# Side-chain swaps in a minibinder against a Clp R domain-containing protein

The target is a Clp R domain-containing protein from an Armatimonadota bacterium.

Target sequence: MMWTKFTRRARRAVFFTQEEASRMGQNDVGPEHLLLGLMREQDTAASYVLRQIRIAPQEIRAAVEKASTPDDPRAGRDAQLKLEAKRAIDLAYDETLHLGQSVINTGHILLGILREGGIAAQVLQRNGVALDSARTALRKFDSEGNSEE

Starting binder sequence: MFKERALELIERYEKRVKSGDKKIKKKYLKVLYNLSKYTQDSKDKEFKEEIKDKAGDFAVDNPEIFFQLKIIDNEEELIEAIKNGKAIDIDED

Predicted structure:
């Protein structure tokens, strides 16, 4: 239902999550894979936020990969979207409500990941991306008349 | 031409996925993954972007299918079939 209210760039980021989970040897999609999917797209609200905080997407990717361990590669298990990832997306939607917006962009997903508070959020915080700073940067993205496709 | 054949295949799947058949949706997702991987280094920017857009749209519109897909394998046979103009029966299997 809320999945129909994404920018095209956010939709692309979601598509990449499965490839990211597979490359990390992980069976299910978590917030860390959402984060890596965001890093696959340039010229987005999320990339603007990272630039304002002066962190390169490649640093985030390296940190996520370092902080993660492969799952048991047992065959026959279907992939699933983890509850943590669903929660991050719900929190991304909540950020749009606070801003009087209705379409989730990559910046909102980044804030949702930070609010969810799991390993992806911990990596972001360790690398200087705090929730309040990210919110301020996203508000600046909007106030400058930027939009995400 | 690979581009023309790939886009025709996508159109055939798009018409069939409207029925809601999960088997066809899963096949289409595999096609989108393989085309996205194959075209990621394409110099035809418009073609590459169109594949990514269709893949993103499908993933978000069908989260129950998208997130249940196992580790994605390369299907070299699919790519070769498109390259060589082999008929692809999307209802087969």
């Amino acid at each position: 239902m809320m999945w129909t209210k994404f920018t095209r760039r956010a939709r692309r980021a979601v598509f990449f999550t499965q490839e990211e989970a597979s490359r990390m040897g992980q069976n299910d999609v978590g917030p860390e894979h959402l984060l890596l999917g965001l890093m696959r797209e340039q010229d987005t609200a999320a990339s603007y936020v990272l630039r304002q905080i002066r962190i390169a997407p490649q640093e985030i990717r390296a940190a996520v990969e370092k902080a993660s361990t492969p799952d048991d590669p047992r065959a026959g298990r279907d992939a699933q979207l983890k509850l943590e990832a669903k929660r991050a997306i719900d929190l991304a939607y909540d950020e749009t409500l606070h801003l009087g917006q209705s379409v989730i962009n990559t910046g909102h997903i980044l804030l949702g990941i930070l609010r969810e508070g799991g390993i992806a959020a911990q990596v972001l915080q360790r690398n200087g991306v705090a929730l309040d700073s990210a919110r301020t940067a996203l508000r600046k993205f909007d106030s400058e008349g930027n939009s995400e496709e | 031409m690979f581009k023309e054949r790939a886009l025709e295949l996508i159109e055939r799947y798009e018409k069939r996925v409207k029925s809601g058949d999960k088997k066809i949706k899963k096949k289409y997702l595999k096609v989108l993954y393989n085309l996205s991987k194959y075209t990621q280094d394409s110099k035809d920017k418009e073609f590459k972007e169109e594949i990514k857009d269709k893949a993103g749209d499908f993933a978000v519109d069908n989260p129950e299918i998208f997130f249940q897909l196992k580790i994605i394998d390369n299907e070299e046979e699919l790519i070769e079939a498109i390259k060589n103009g082999k008929a692809i029966d999307i209802d087969e299997d």

Every structure and outcome described here is a computed prediction, and none rests on a binding experiment.

## K70W

The first mutant, K70W, scores below the starting design. Lysine in this binder loop only grazes the target's G76, R77 and D78. Tryptophan instead lies against target V14 and L81, binder I71 meets target A79, and the binder shifts its position. Accommodating the large ring may cost more than the new hydrophobic contacts return. The starting sequence remains the working design.

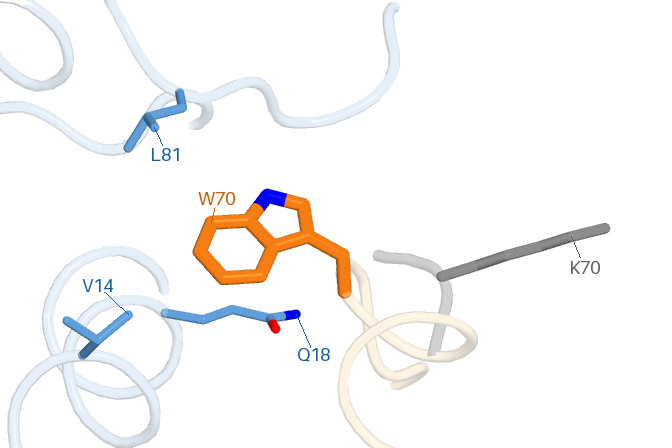
K70W with the old binder laid onto the new pose, showing the old side chain in gray, the new one in orange and target V14, Q18 and L81 in blue. Throughout, dashed lines are the polar contacts of just the one model drawn; the discussion ignores those that don't recur across predictions.

## F67L

With F67L, in the binder's fourth helix, the design is expected to be a weaker binder. Phenylalanine nestles among target W3, V29 and L81 and forms a main-chain hydrogen bond with Q80. Leucine keeps W3 and L81 but loses the others, although binder K70 now reaches target D78. The smaller side chain probably underfills this hydrophobic site, and F67 stays.

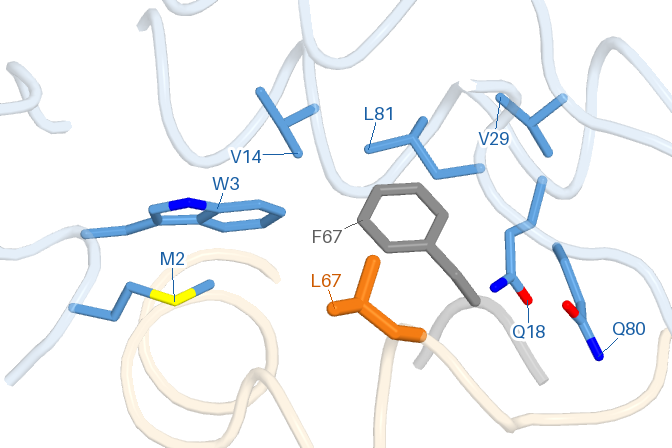
F67L among target residues including W3, V29, Q80 and L81.

## S36N

S36N, in the binder's second helix, scores below the working design and is dropped. Serine rests against target F15, whereas asparagine leaves that ring and hydrogen-bonds to target E19. Binder F66, K70 and I71 also gain contacts, but the result suggests that these additions do not make up for leaving F15.

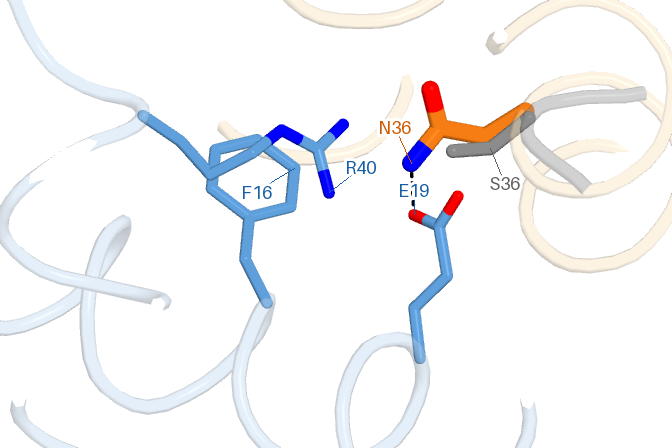
S36N near target F16, E19 and R40, with the old binder laid onto the new pose.

## K52V

The K52V mutant, altered in the third helix, is expected to be a far stronger binder. Lysine lies along target R12 and F16 and forms a salt bridge with E41, but its positive charge sits close to that of R12. Valine still touches R12 and F16, and binder F67 gains contact with target Q80. Relief of charge repulsion plausibly outweighs the lost salt bridge. K52V enters the working design.

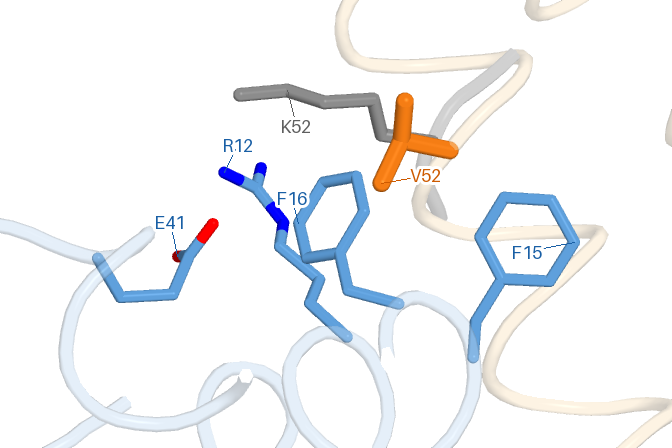
K52V beside target R12, F15, F16 and E41.

## D53E

Lengthening an acidic side chain in the third helix, D53E, gives a mutant that scores below the working design. Aspartate forms salt bridges with both R8 and R12 of the target, while glutamate engages only R8. Since the charge is unchanged, the extra methylene probably carries the carboxylate out of position for R12. The swap is not kept.

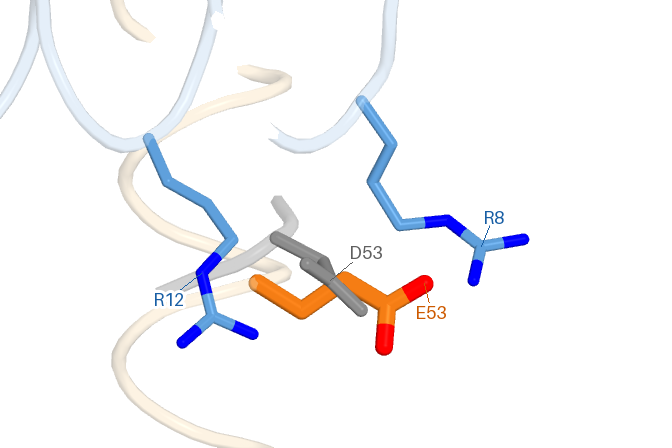
D53E with target R8 and R12.

## D53Y

D53Y, at the same position, is expected to make a weaker binder. Tyrosine leans on target R8 and R12 and hydrogen-bonds to E149, and binder I71 meets target Q18, but both salt bridges disappear. A bulky ring seems a poor substitute for a compact polar partner to these arginines, so D53 remains.

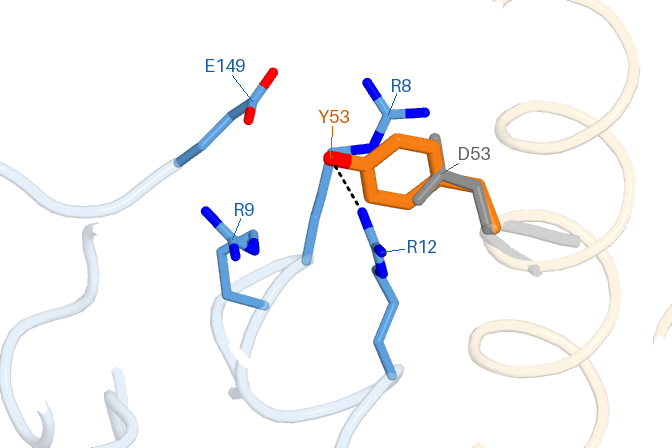
D53Y with target R8, R9, R12 and E149.

## S36H

The second-helix swap S36H scores above the working design. Histidine preserves serine's contact with target F15 and adds a hydrogen bond to E19. Elsewhere, binder I71 reaches target Q18 and E19, while binder F67 loses its packing against target Q80. Asparagine also bonds to E19 but gives up F15, so histidine's advantage likely comes from a polar ring that serves both neighbors. S36H is carried forward with K52V.

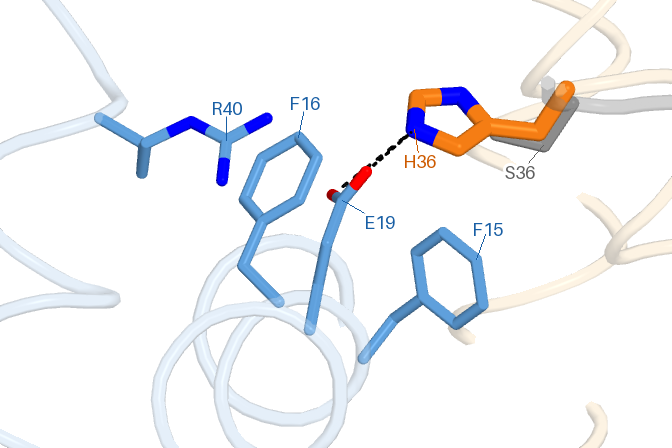
S36H beside target F15, F16, E19 and R40.

## P63Y

P63Y, in the fourth helix, scores about level with the working design and is not adopted. Proline sits against target W3, whereas tyrosine reaches M1 and K86. Target E19 gains contact with binder Y33 and a salt bridge with binder K37, but loses binder I71. These exchanges appear to cancel out.

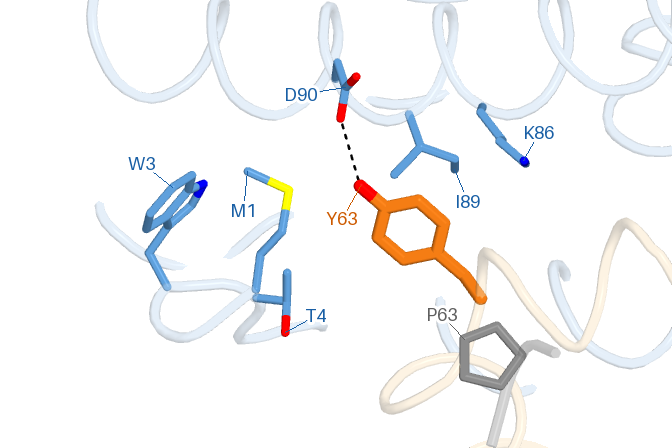
P63Y among target residues including M1, W3 and K86.

## L69F

A stronger binder is expected from L69F, in the loop after the fourth helix. Leucine and phenylalanine both merely brush target Q18, so their own contacts do not explain the gain. The neighboring binder residue Q68 now touches and hydrogen-bonds to target D78, which may indicate an indirect effect on loop shape. L69F joins the working design.

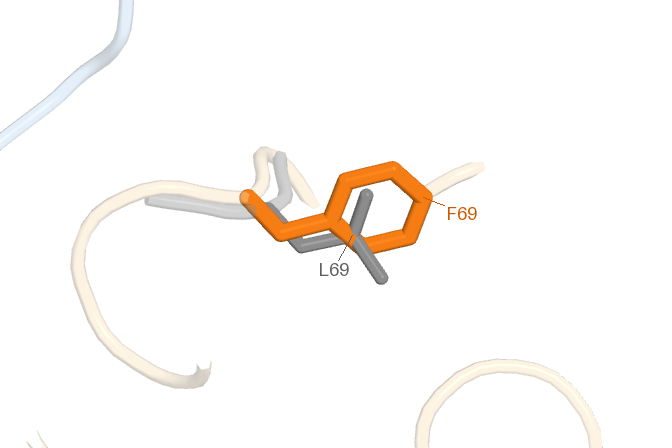
L69F, with no target residue close enough to be drawn.

## F67A

F67A scores far below the working design and is discarded. At this stage the fourth-helix phenylalanine contacts target V14, V29 and L81, with backbone hydrogen bonds to Q18 and Q80. Alanine retains only L81 and the Q80 bond. Binder F66 also loses its bond to target Q18, and binder Q68 parts from target D78. Together with the milder loss for leucine, this suggests that the penalty grows as the site empties.

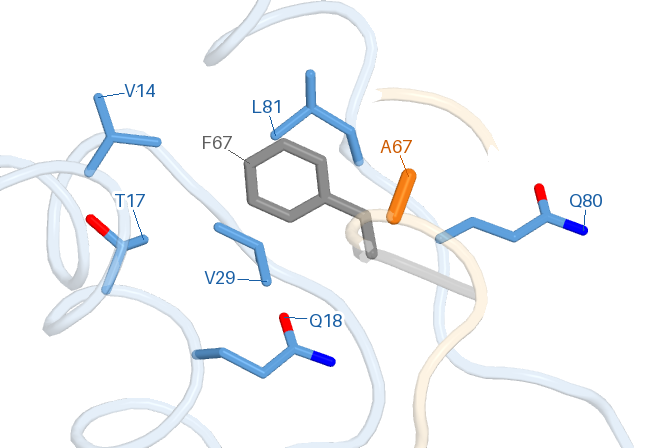
F67A among target residues including V14, Q18, V29, Q80 and L81.

## A55D

The third-helix mutant A55D is expected to be a far weaker binder. Alanine's methyl group rests on target F15. The mutant cannot be placed reliably on the target, so its contacts are unknown, but pressing a carboxylate against an aromatic ring would likely strip it of water without supplying a polar partner. A55 is retained.

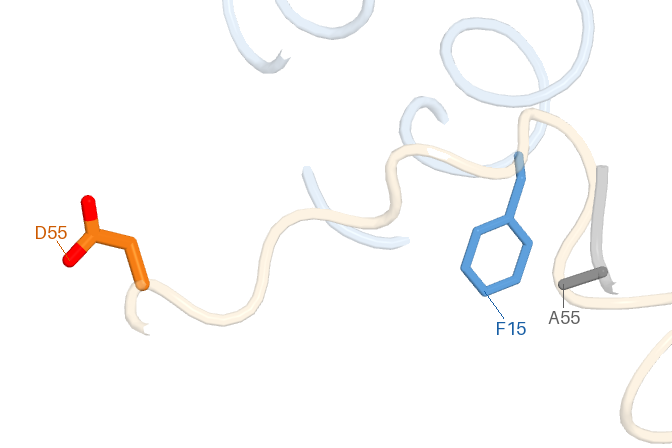
A55D beside target F15, with the mutant laid onto the earlier design's pose.

## F66H

With F66H, in the fourth helix, the mutant scores below the working design. Both rings contact target F15 and Q18, but the backbone hydrogen bond to Q18 gives way to a bond from histidine to the main chain of target V14. Binder Q68 and K70 also lose their contacts with target D78 and N27, respectively. The surface around F15 probably prefers the less polar phenylalanine, which stays.

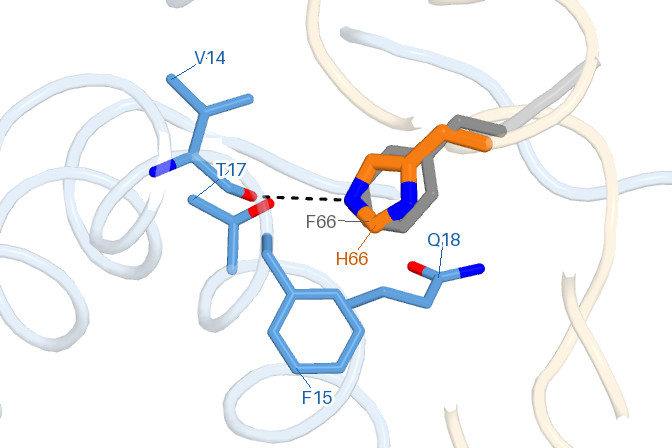
F66H with target V14, F15, T17 and Q18.

## F69M

F69M is expected to bind about as well as the working design. Methionine, like phenylalanine, only skims target Q18. The contacts do not reveal why either should suit this loop position better than leucine, and F69 is kept.

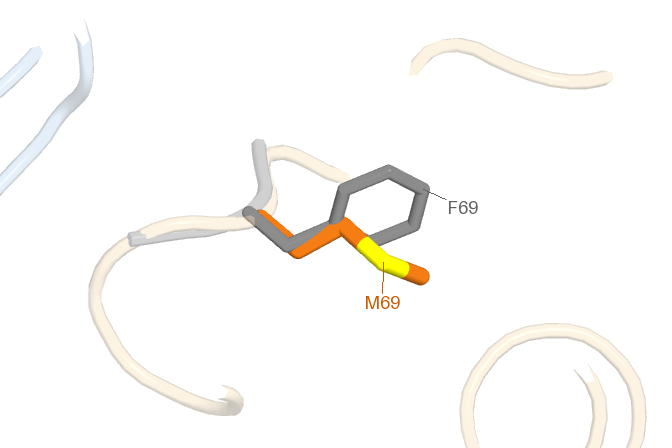
F69M, with no target residue near enough to appear.

## E49M

The third-helix swap E49M scores on a par with the working design and is left out. Glutamate both lies against target R12 and forms a salt bridge with it. Methionine keeps the contact without the charge, and binder A59 loses touch with target F15. This salt bridge appears to contribute little, perhaps because binder D53 also pairs with R12.

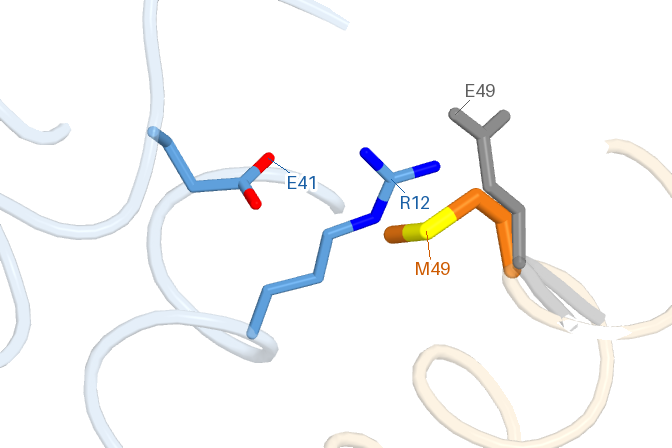
E49M with target R12 and E41.

## D53N

Little change in binding is predicted for D53N. Asparagine gives up aspartate's salt bridges, yet stays against target R8 and hydrogen-bonds to R12. Binder V60, F67 and K70 lose interactions with target F6, Q80 and N27, respectively. Considered alongside glutamate and tyrosine, this mutant suggests that a short side chain with a polar link to R12 matters more than charge itself. The working design keeps D53.

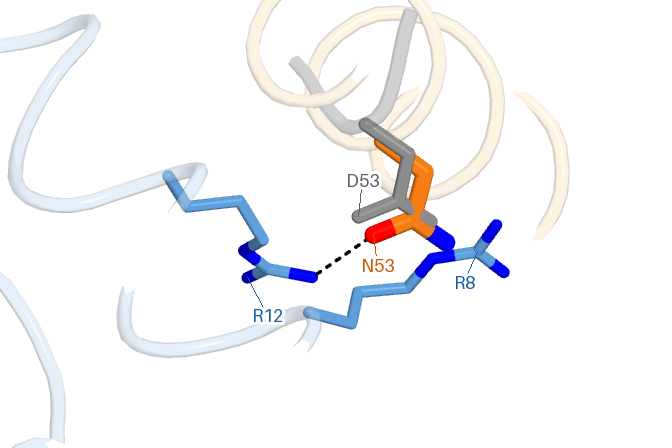
D53N beside target R8 and R12.

## I71P

The loop swap I71P scores above the working design. In that design isoleucine has no persistent partner on the target, whereas proline settles against target Q18. Because proline restricts backbone rotation, it may also hold the loop in a shape suited to binding. I71P is added to the working design.

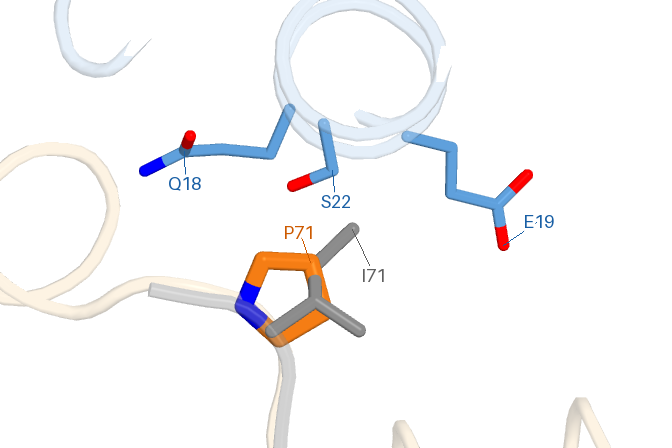
I71P near target Q18, E19 and S22.

## V52F

V52F is expected to give a much weaker binder, and the swap is not kept. Phenylalanine adds target F15 to valine's contacts with R12 and F16. However, binder H36 loses its hydrogen bond to target E19, and binder K70 no longer rests on target N27 and A79. The ring is probably too large for this third-helix site and disturbs the fit elsewhere.

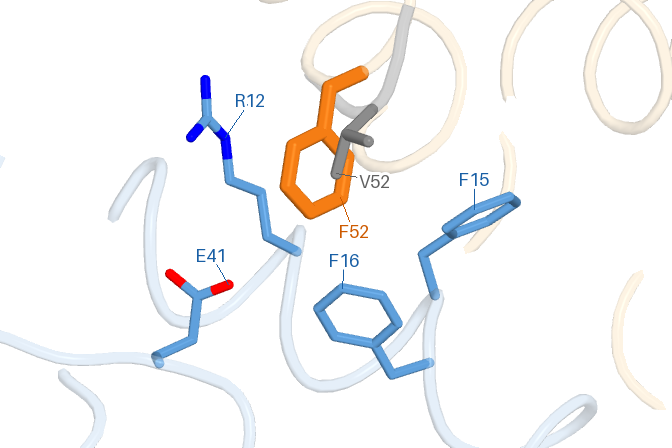
V52F with target R12, F15, F16 and E41.

## A59M

The A59M mutant, also in the third helix, scores far below the working design. Alanine touches target F15, and methionine extends to V14 as well. Although binder Y33 gains target E19, binder V60 loses target V14, and the hydrogen bonds from binder F67 and Q68 to target Q18 and D78 break. The longer side chain seems to wedge apart a close fit, so A59 stays.

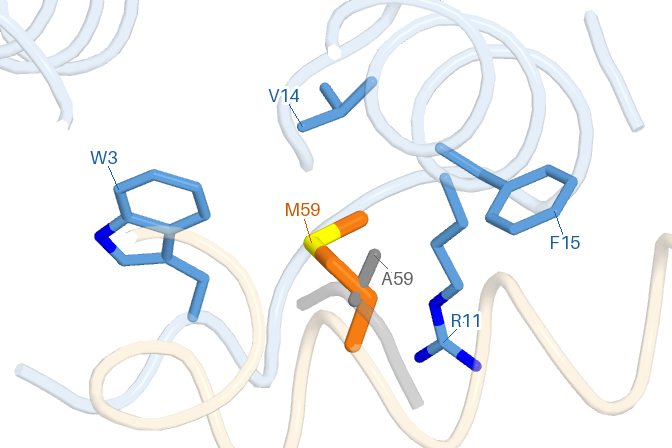
A59M among target W3, R11, V14 and F15.

## S36H+K52V+L69F+I71P

The best design overall is S36H+K52V+L69F+I71P, which is expected to be a far stronger binder than the starting design. Its complex is modelled with confidence, and K52V marks the largest single step toward it.

Final binder sequence: MFKERALELIERYEKRVKSGDKKIKKKYLKVLYNLHKYTQDSKDKEFKEEIVDKAGDFAVDNPEIFFQFKPIDNEEELIEAIKNGKAIDIDED

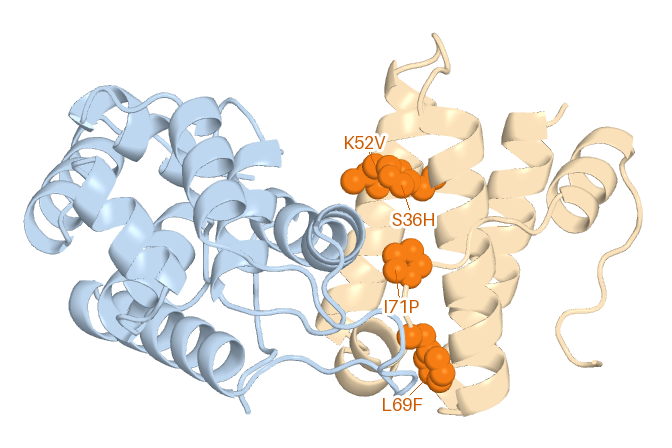
The whole final complex, with the target in pale blue, the binder in pale orange and the side chains that differ from the start as orange spheres.

The predictions favor a closely fitted hydrophobic center. Binder F67 fills the site formed by target W3, V14, V29 and L81, and binder F66 covers target V14, F15 and Q18. Both positions do best with phenylalanine among the residues tried. Binder positions 55 and 59 face target F15 and favor small, nonpolar alanine. Binder Y33 and V60 also line this surface, though neither is tested by a swap.

Around that center, the favored binder has a compact, uncharged side chain at 52 beside target R12 and F16, and a short polar one, aspartate or asparagine, at 53. Histidine at 36 serves both F15 and E19 of the target. Binder D57 and D61 form untested salt bridges with target R11, while positions 49 and 63 tolerate the replacements tried. The binder loop favors phenylalanine or methionine at 69 and proline at 71, with K70 hydrogen-bonding to target Q18, S22, Q26 and N27.

The predictions argue against positive charge at binder position 52, an acid at 55, added bulk at 52, 53, 59 or 70, a polar ring at 66 and a smaller side chain at 67. On this target, a new contact tends to help when it leaves the existing close fit intact.